Q: How does a small helical protein hold on to a surface of greasy and aromatic side chains, interspersed with glycines and bordered by charges? That is the problem posed by the strands and loops of this site on a cupin domain-containing protein from Pseudomonadota.

Target: MFKQHMLSRLVWPGAAVLGALTFAAQPALAGECPADKIKPNAQQMVDYKPVGVTDVTLGAIDLGKQPAHIEGRELRFRKLTIAPGGIVPWHSHDDRPALIFVQQGEIVEYASNCVDPIVHKAGDIRPEVYGTSHWWKNLGRETVILYVGDVRKDPNDHHM

Starting minibinder: GSFDFSANLVEELTKEFKNEENRQMIEGLALMAQSILQKGNEEQLEMMIEFLRLFEEVEDDPKVKKAIRRMREMLEEALRRKRAAKQ

Backbone model:
């Protein structure tokens, strides 16, 4: 169920509004890390536990048994739900490339290679490749729904 | 342009599936496709088309395969229209 709440951007004309845009602690651009904020080891692993998260595999395909013959790899399609205040714990995509689609809500990513938090909104698609480790938090008031496509090697990988 | 019936896409694609696993998979894919049809930029359309092509190519269930193909074809048409509007 789609809910586009608070997406209206209230832009006030006038010089006073320009002054407010000079705050130094602005968050990262929506959907990606700005180039000048990319830094190796910018954020360290945190040992948070999952909070308010469900993770359901909707489909999985053994790629070794398909014409592509990618042995030892499985293609998954997953649905995650993250309640308000929910936490997706730290995890790595070094051996598990993924595409994450935000279906509902807004969620904040804290990535190893970005100095600022990254806000993802409904409709955003986030590729996750080698060198990305991160955790996510739902700072909003709506349940966040993510659809995730990934390719994994280890069938016992229960990390997000 | 013509009316876009994508608002009912999830219901249309899921109503024929009695198998709950297939229904939930198609529902998720249809929700993604519907959002991208409504709001997607060219890059998002291209990404979803490629994702659906991979699932379509490896899917053995012909009913599931046909539902995925329909979604991919709708996205491909939307991409063509978006590209033509830039000319």
């Amino acid at each position: 169920m789609f809910k586009q709440h608070m997406l209206s951007r209230l832009v006030w004309p006038g010089a006073a509004v320009l002054g407010a845009l000079t705050f130094a602690a602005q968050p990262a651009l929506a959907g990606e890390c700005p180039a000048d904020k990319i830094k190796p080891n910018a954020q360290q692993m945190v040992d948070y536990k999952p909070v308010g998260v469900t993770d359901v595999t909707l489909g999985a395909i053994d790629l070794g048994k398909q014409p592509a013959h990618i042995e030892g790899r499985e293609l998954r399609f997953r649905k995650l739900t993250i309640a308000p205040g929910g936490i997706v714990p730290w995890h790595s995509h070094d051996d598990r490339p993924a595409l994450i689609f935000v279906q509902q809500g807004e969620i904040v990513e804290y990535a190893s290679n970005c100095v600022d938090p990254i806000v993802h909104k409904a409709g955003d698609i986030r590729p996750e490749v080698y060198g990305t480790s991160h955790w996510w938090k739902n700072l909003g008031r709506e349940t966040v729904i993510l659809y995730v496509g990934d390719v994994r090697k280890d069938p016992n990988d229960h990390h997000m | 342009g013509s009316f876009d019936f994508s608002a009912n896409l999830v219901e249309e694609l899921t109503k024929e599936f009695k198998n709950e696993e297939n229904r939930q998979m198609i529902e998720g894919l249809a929700l993604m496709a519907q959002s991208i049809l409504q709001k997607g930029n060219e890059e998002q359309l291209e990404m979803m088309i490629e994702f659906l092509r991979l699932f379509e190519e490896v899917e053995d269930d012909p009913k599931v395969k046909k539902a995925i193909r329909r979604m991919r074809e709708m996205l491909e048409e939307a991409l063509r229209r978006k590209r033509a509007a830039k000319q």

A: It needs to cover the nonpolar surface without stranding polar groups. Here the binder's second and third helices lie across the target's Leu75, Phe77, Phe101 and Tyr147. All the complexes we discuss are models, and every binding outcome is predicted from them rather than measured.

Q: What happens on mutating the binder's lysine 39 to arginine and glutamine 44 to isoleucine?

A: Computed binding goes up. In helix 2, Lys39 has no stable partner, whereas Arg39 rests on target Gly123 and forms a salt bridge with Asp124. In helix 3, position 44 trades a hydrogen bond to the target's Gly123 backbone for nonpolar contact with Ile125. Either mutation could be responsible, and both enter the baseline, the best design so far.

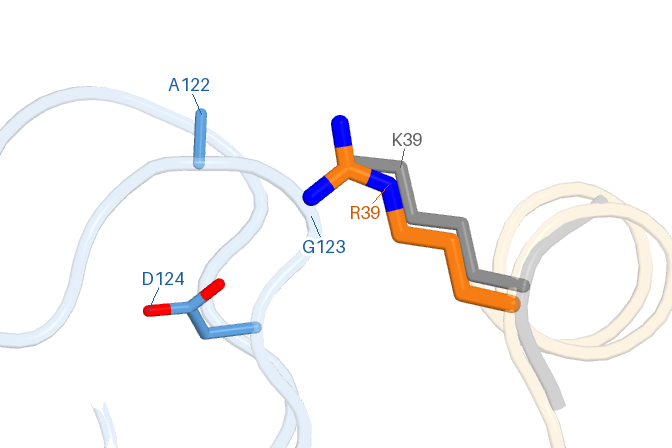
Lysine 39 to arginine beside Gly123 and Asp124, with the old binder overlaid on the new pose, the old side chain gray, the new orange and target residues blue. Only one of the repeated predictions is pictured each time, with dashes for its possible hydrogen bonds; the text counts only contacts that most of the models share.

Q: And phenylalanine 51 to leucine with phenylalanine 55 to tyrosine?

A: This design is predicted to bind far worse. On helix 3, Phe51 covers target Leu75, Phe77 and Gly149, but leucine loses Phe77 and only grazes the others. Tyr55 keeps much of the old packing and adds hydrogen bonds to the target backbone at Gly59 and Ala60. Losing the ring at 51 may be the cost, though the mutations are not separated.

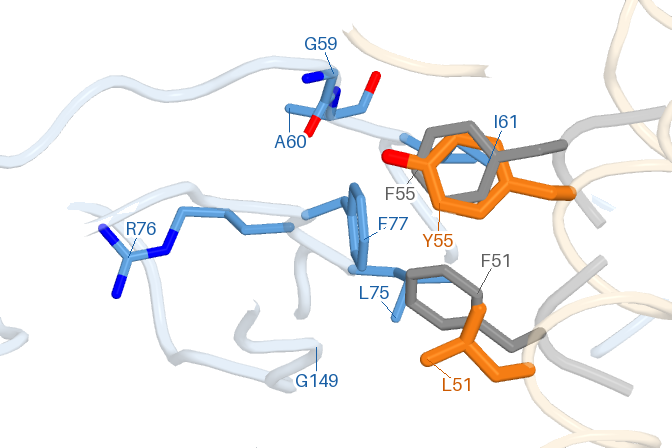
Phenylalanine 51 to leucine and phenylalanine 55 to tyrosine, near target Ile61, Leu75 and Phe77.

Q: What about isoleucine 36 to leucine with phenylalanine 55 to lysine?

A: Computed binding drops sharply, and no reliable pose emerges. Ile36 only brushes target Ile125, while Phe55 lies against Ile61, Leu75 and Phe77. A charge in that greasy patch is the likelier culprit, but Leu36 may contribute.

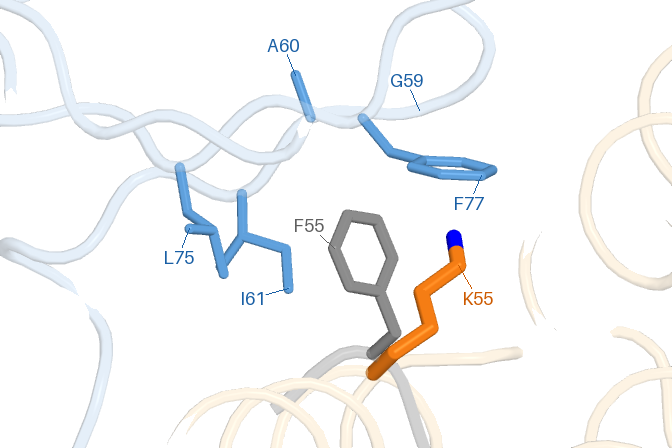
Phenylalanine 55 to lysine, placed on the baseline pose near target Ile61, Leu75 and Phe77.

Q: Suppose arginine 39 returns to lysine and isoleucine 44 goes to asparagine?

A: The design is predicted to bind much worse. Lys39 just reaches target Ala122 and, despite its positive charge, makes no salt bridge with Asp124. Asn44 still meets target Ile125, but is a more polar partner for it. The pose also shifts, so blame is hard to assign.

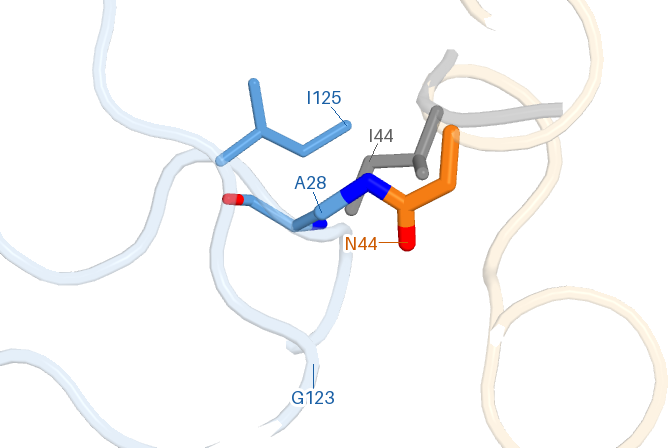
Isoleucine 44 to asparagine near target Gly123 and Ile125, with the old binder overlaid on the new pose.

Q: How does leucine 31 to serine fare?

A: Computed binding goes down steeply. Leu31, on helix 2, sits against target Gln103 and Tyr147. With serine the binder cannot be placed with confidence, presumably because a small polar group covers the tyrosine ring poorly.

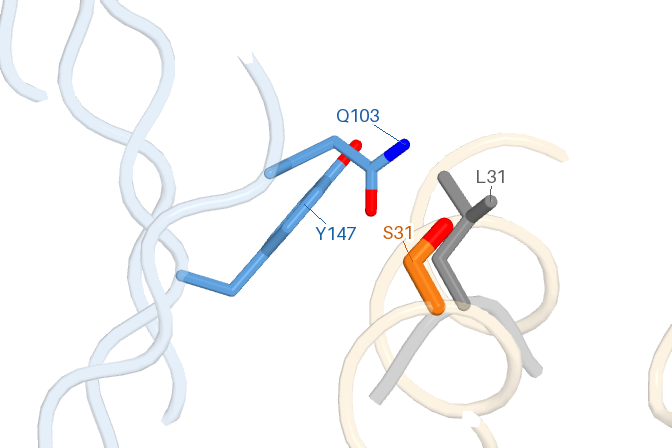
Leucine 31 to serine, placed on the baseline pose beside target Gln103 and Tyr147.

Q: Arginine 39 to methionine, together with leucine 54 to glycine?

A: That is predicted to bind far worse, with no dependable pose. Methionine cannot form a salt bridge with target Asp124. Glycine removes the side chain that touches target Leu75 and may loosen helix 3. Either loss could matter.

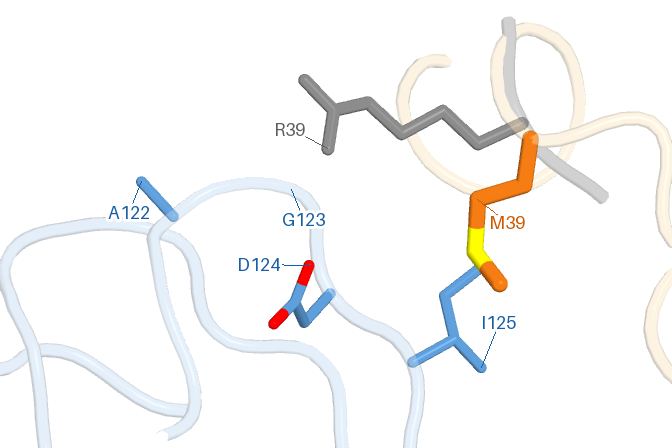
Arginine 39 to methionine, placed on the baseline pose near target Gly123 and Asp124.

Q: What does glycine 40 to threonine do?

A: Computed binding goes down. Neither residue makes lasting contact with the target from this binder loop, so direct contacts do not explain it. The pose shifts, perhaps because the turn needs a backbone shape that glycine adopts more easily.

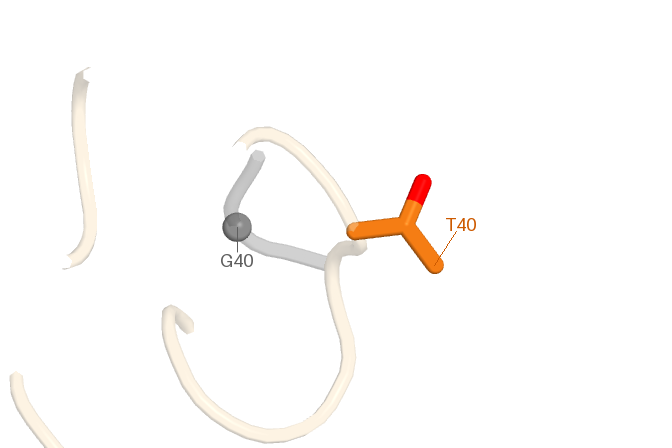
Glycine 40 to threonine, with the old binder overlaid on the new pose and no target residue near enough to draw.

Q: And methionine 32 to arginine?

A: The binder is predicted to bind much worse, and its placement becomes uncertain. Met32 reaches from helix 2 to the target's aromatic Phe77, Phe101 and Tyr147. Arginine is also long and flexible, but its charge is probably costly to bury there.

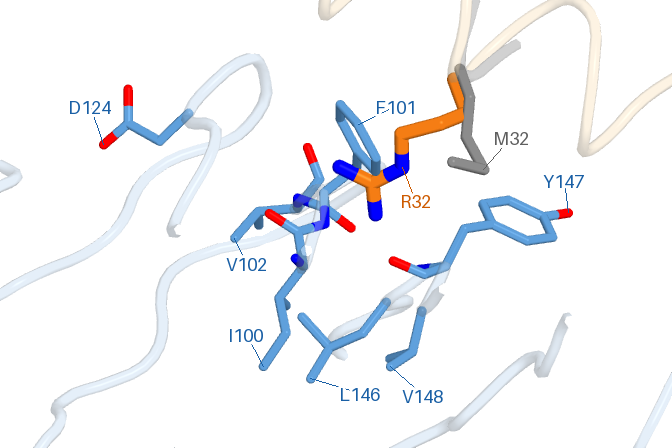
Methionine 32 to arginine, placed on the baseline pose near target Phe101 and Tyr147.

Q: What comes of methionine 25 to leucine?

A: Computed binding goes up by a large margin. Met25, on helix 2, touches target Leu58; leucine keeps that contact and also reaches Phe77. Its branched, less flexible side chain plausibly fits between them more snugly. Leu25 joins the baseline, even though the binder's Phe55 slips off target Ala60.

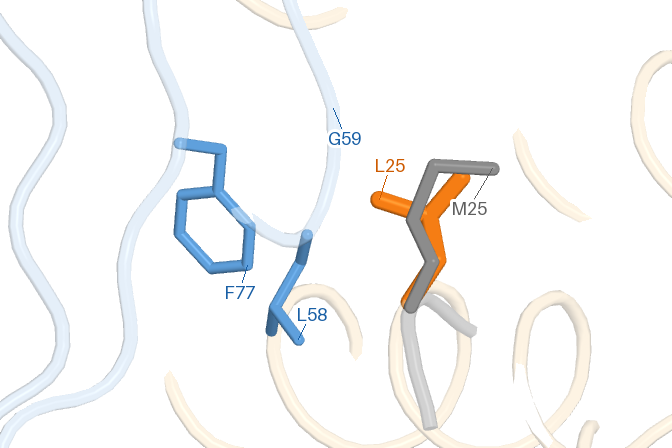
Methionine 25 to leucine beside target Leu58, Gly59 and Phe77.

Q: What about phenylalanine 51 to tyrosine?

A: It is predicted to bind better. The ring still covers target Leu75, Phe77 and Gly149, and the new hydroxyl hydrogen-bonds to the backbone of Arg76. Adding a polar bond while keeping the ring likely explains the gain. Nearby, binder Met48 picks up target Leu99 and binder Val58 picks up Lys65, while binder Phe55 leaves Gly59 and Phe77. Tyr51 is carried forward.

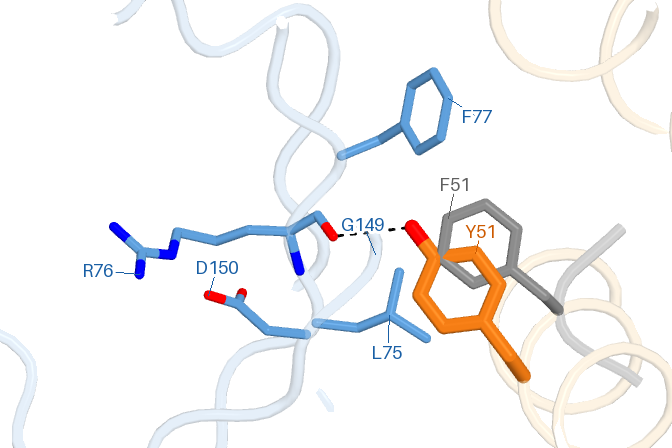
Phenylalanine 51 to tyrosine among target Leu75, Arg76, Phe77 and Gly149.

Q: And arginine 39 to glycine?

A: Computed binding falls a long way, leaving no trustworthy pose. Glycine has no side chain to rest on target Gly123 or pair with Asp124. As a lone mutation, this shows that the arginine matters in the model, although glycine may also weaken the helix.

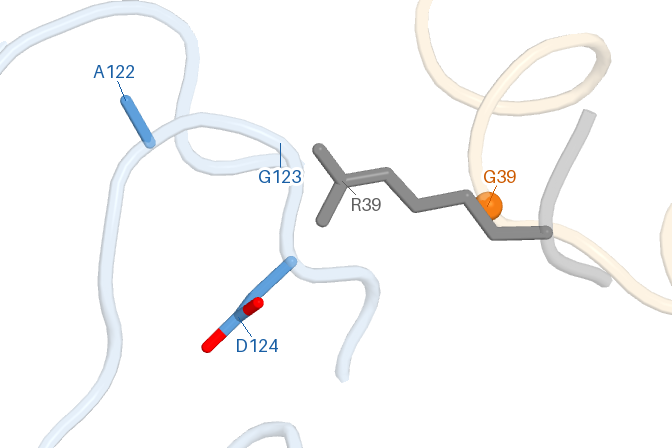
Arginine 39 to glycine beside target Ala122, Gly123 and Asp124.

Q: How about leucine 31 to glutamine with valine 58 to serine?

A: The pair is predicted to bind far worse. Gln31 hydrogen-bonds to target Gln103 but gives up Tyr147. At the end of helix 3, Ser58 still touches target Ile61 and exchanges Lys65 for Gln66. Both mutations remove nonpolar surface, which the new bond apparently cannot repay.

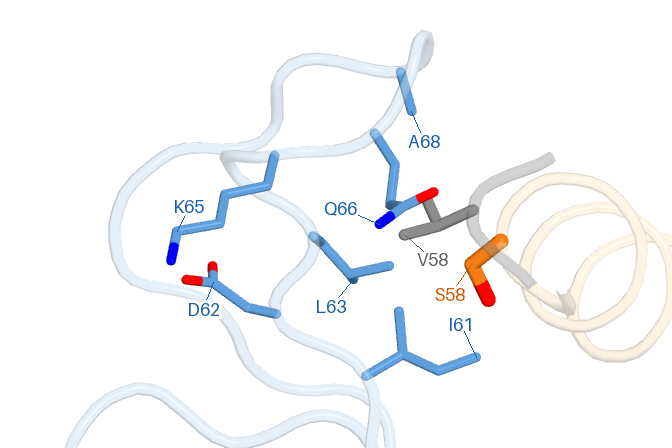
Valine 58 to serine near target Ile61, Lys65 and Gln66.

Q: Methionine 48 to tryptophan, along with glutamate 57 to leucine?

A: Computed binding stays about level. Both lie on helix 3: Trp48 adds target Phe77 and Gly149 to the existing Leu99 contact, and Leu57 adds Ala68 to Pro67. However, binder Met47 loses target Leu99, so gains and losses may cancel. The baseline stands.

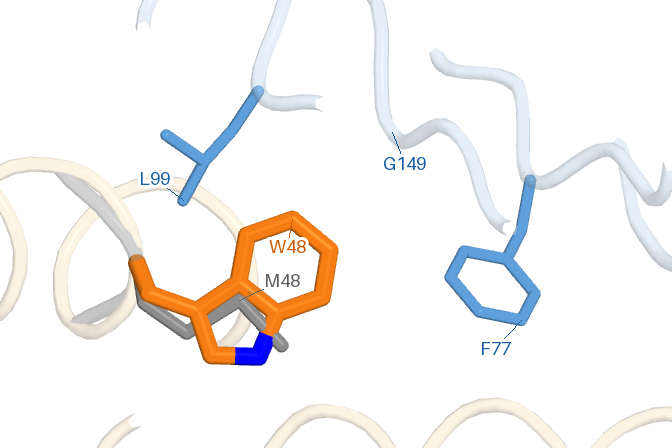
Methionine 48 to tryptophan near target Phe77, Leu99 and Gly149.

Q: What follows from aspartate 60 to glutamate?

A: It is predicted to bind about as well, and is not kept. From this binder loop, either acid forms a salt bridge with target Lys65, whose flexibility probably accommodates both lengths.

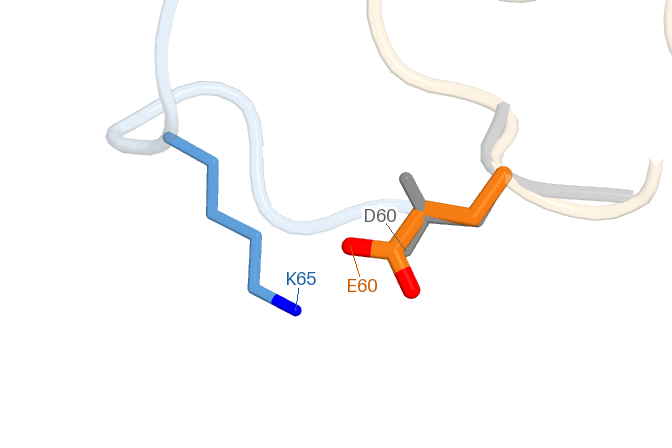
Aspartate 60 to glutamate beside target Lys65, with the old binder overlaid on the new pose.

Q: And methionine 47 to glutamine with glutamate 59 to phenylalanine?

A: Computed binding goes down heavily. Met47, on helix 3, lies against target Leu99 and Pro127, which glutamine hardly reaches. In the loop, Phe59 settles on target Ile61, which Glu59 only skims, and neighboring contacts rearrange. Lost nonpolar packing at 47 is a plausible cause, but its effect is not isolated.

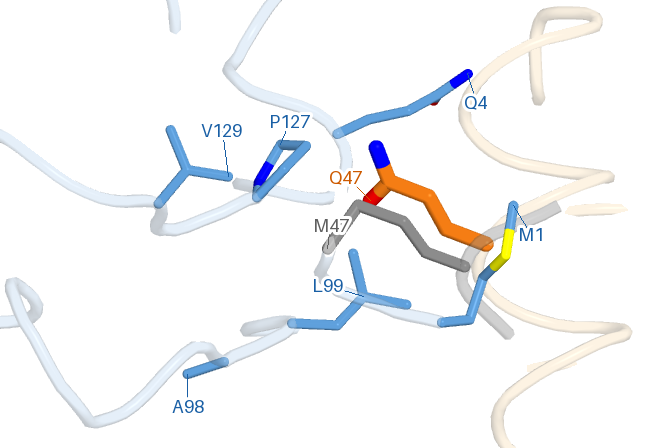
Methionine 47 to glutamine near target Leu99 and Pro127.

Q: What does glutamate 57 to aspartate change?

A: Computed binding is essentially unchanged, so the baseline remains. Both acids touch target Pro67, suggesting that length matters little here.

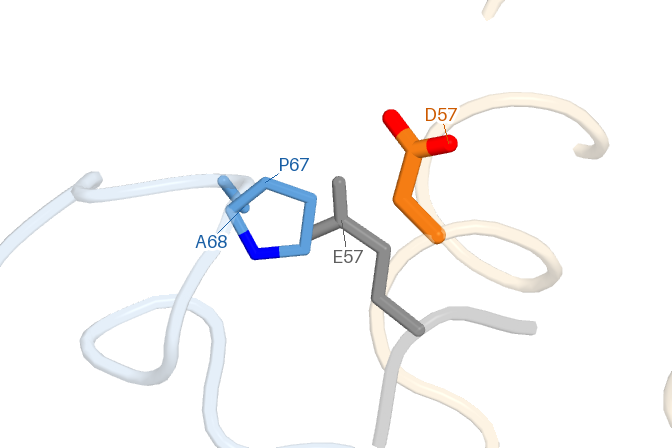
Glutamate 57 to aspartate beside target Pro67 and Ala68.

Q: Which design comes out best overall?

A: The one carrying Leu25, Arg39, Ile44 and Tyr51. It is predicted to bind far better than the starting binder, with a confidently modeled interface.

Final binder: GSFDFSANLVEELTKEFKNEENRQLIEGLALMAQSILQRGNEEILEMMIEYLRLFEEVEDDPKVKKAIRRMREMLEEALRRKRAAKQ

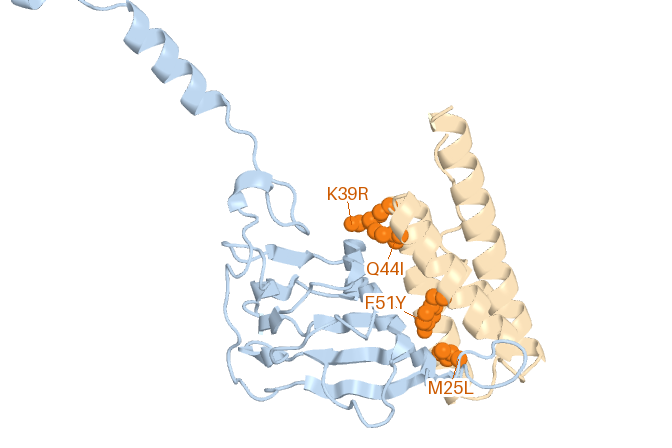
The final complex, with the target pale blue, the binder pale orange and side chains that differ from the start as orange spheres.

Q: What does this target want from a binder?

A: The predictions favor a nonpolar core with well-placed polar partners. On binder helix 2, that means leucine at 25 for target Leu58 and Phe77, leucine at 31 for Tyr147, methionine at 32 for the aromatic patch, and arginine at 39 for Asp124. On helix 3, they favor tyrosine at 51, covering target Phe77 while bonding to the Arg76 backbone. Nonpolar side chains at binder positions 44, 47, 54, 55 and 58 also appear useful, though that evidence comes from paired mutations.

Binder positions 57 and 60 accept either acid, and extra bulk at 48 and 57 together brings no predicted gain. The models argue against burying charge in the core, trading nonpolar contact at 31 for a polar side chain, stripping away Arg39, or swapping the loop's Gly40 for threonine.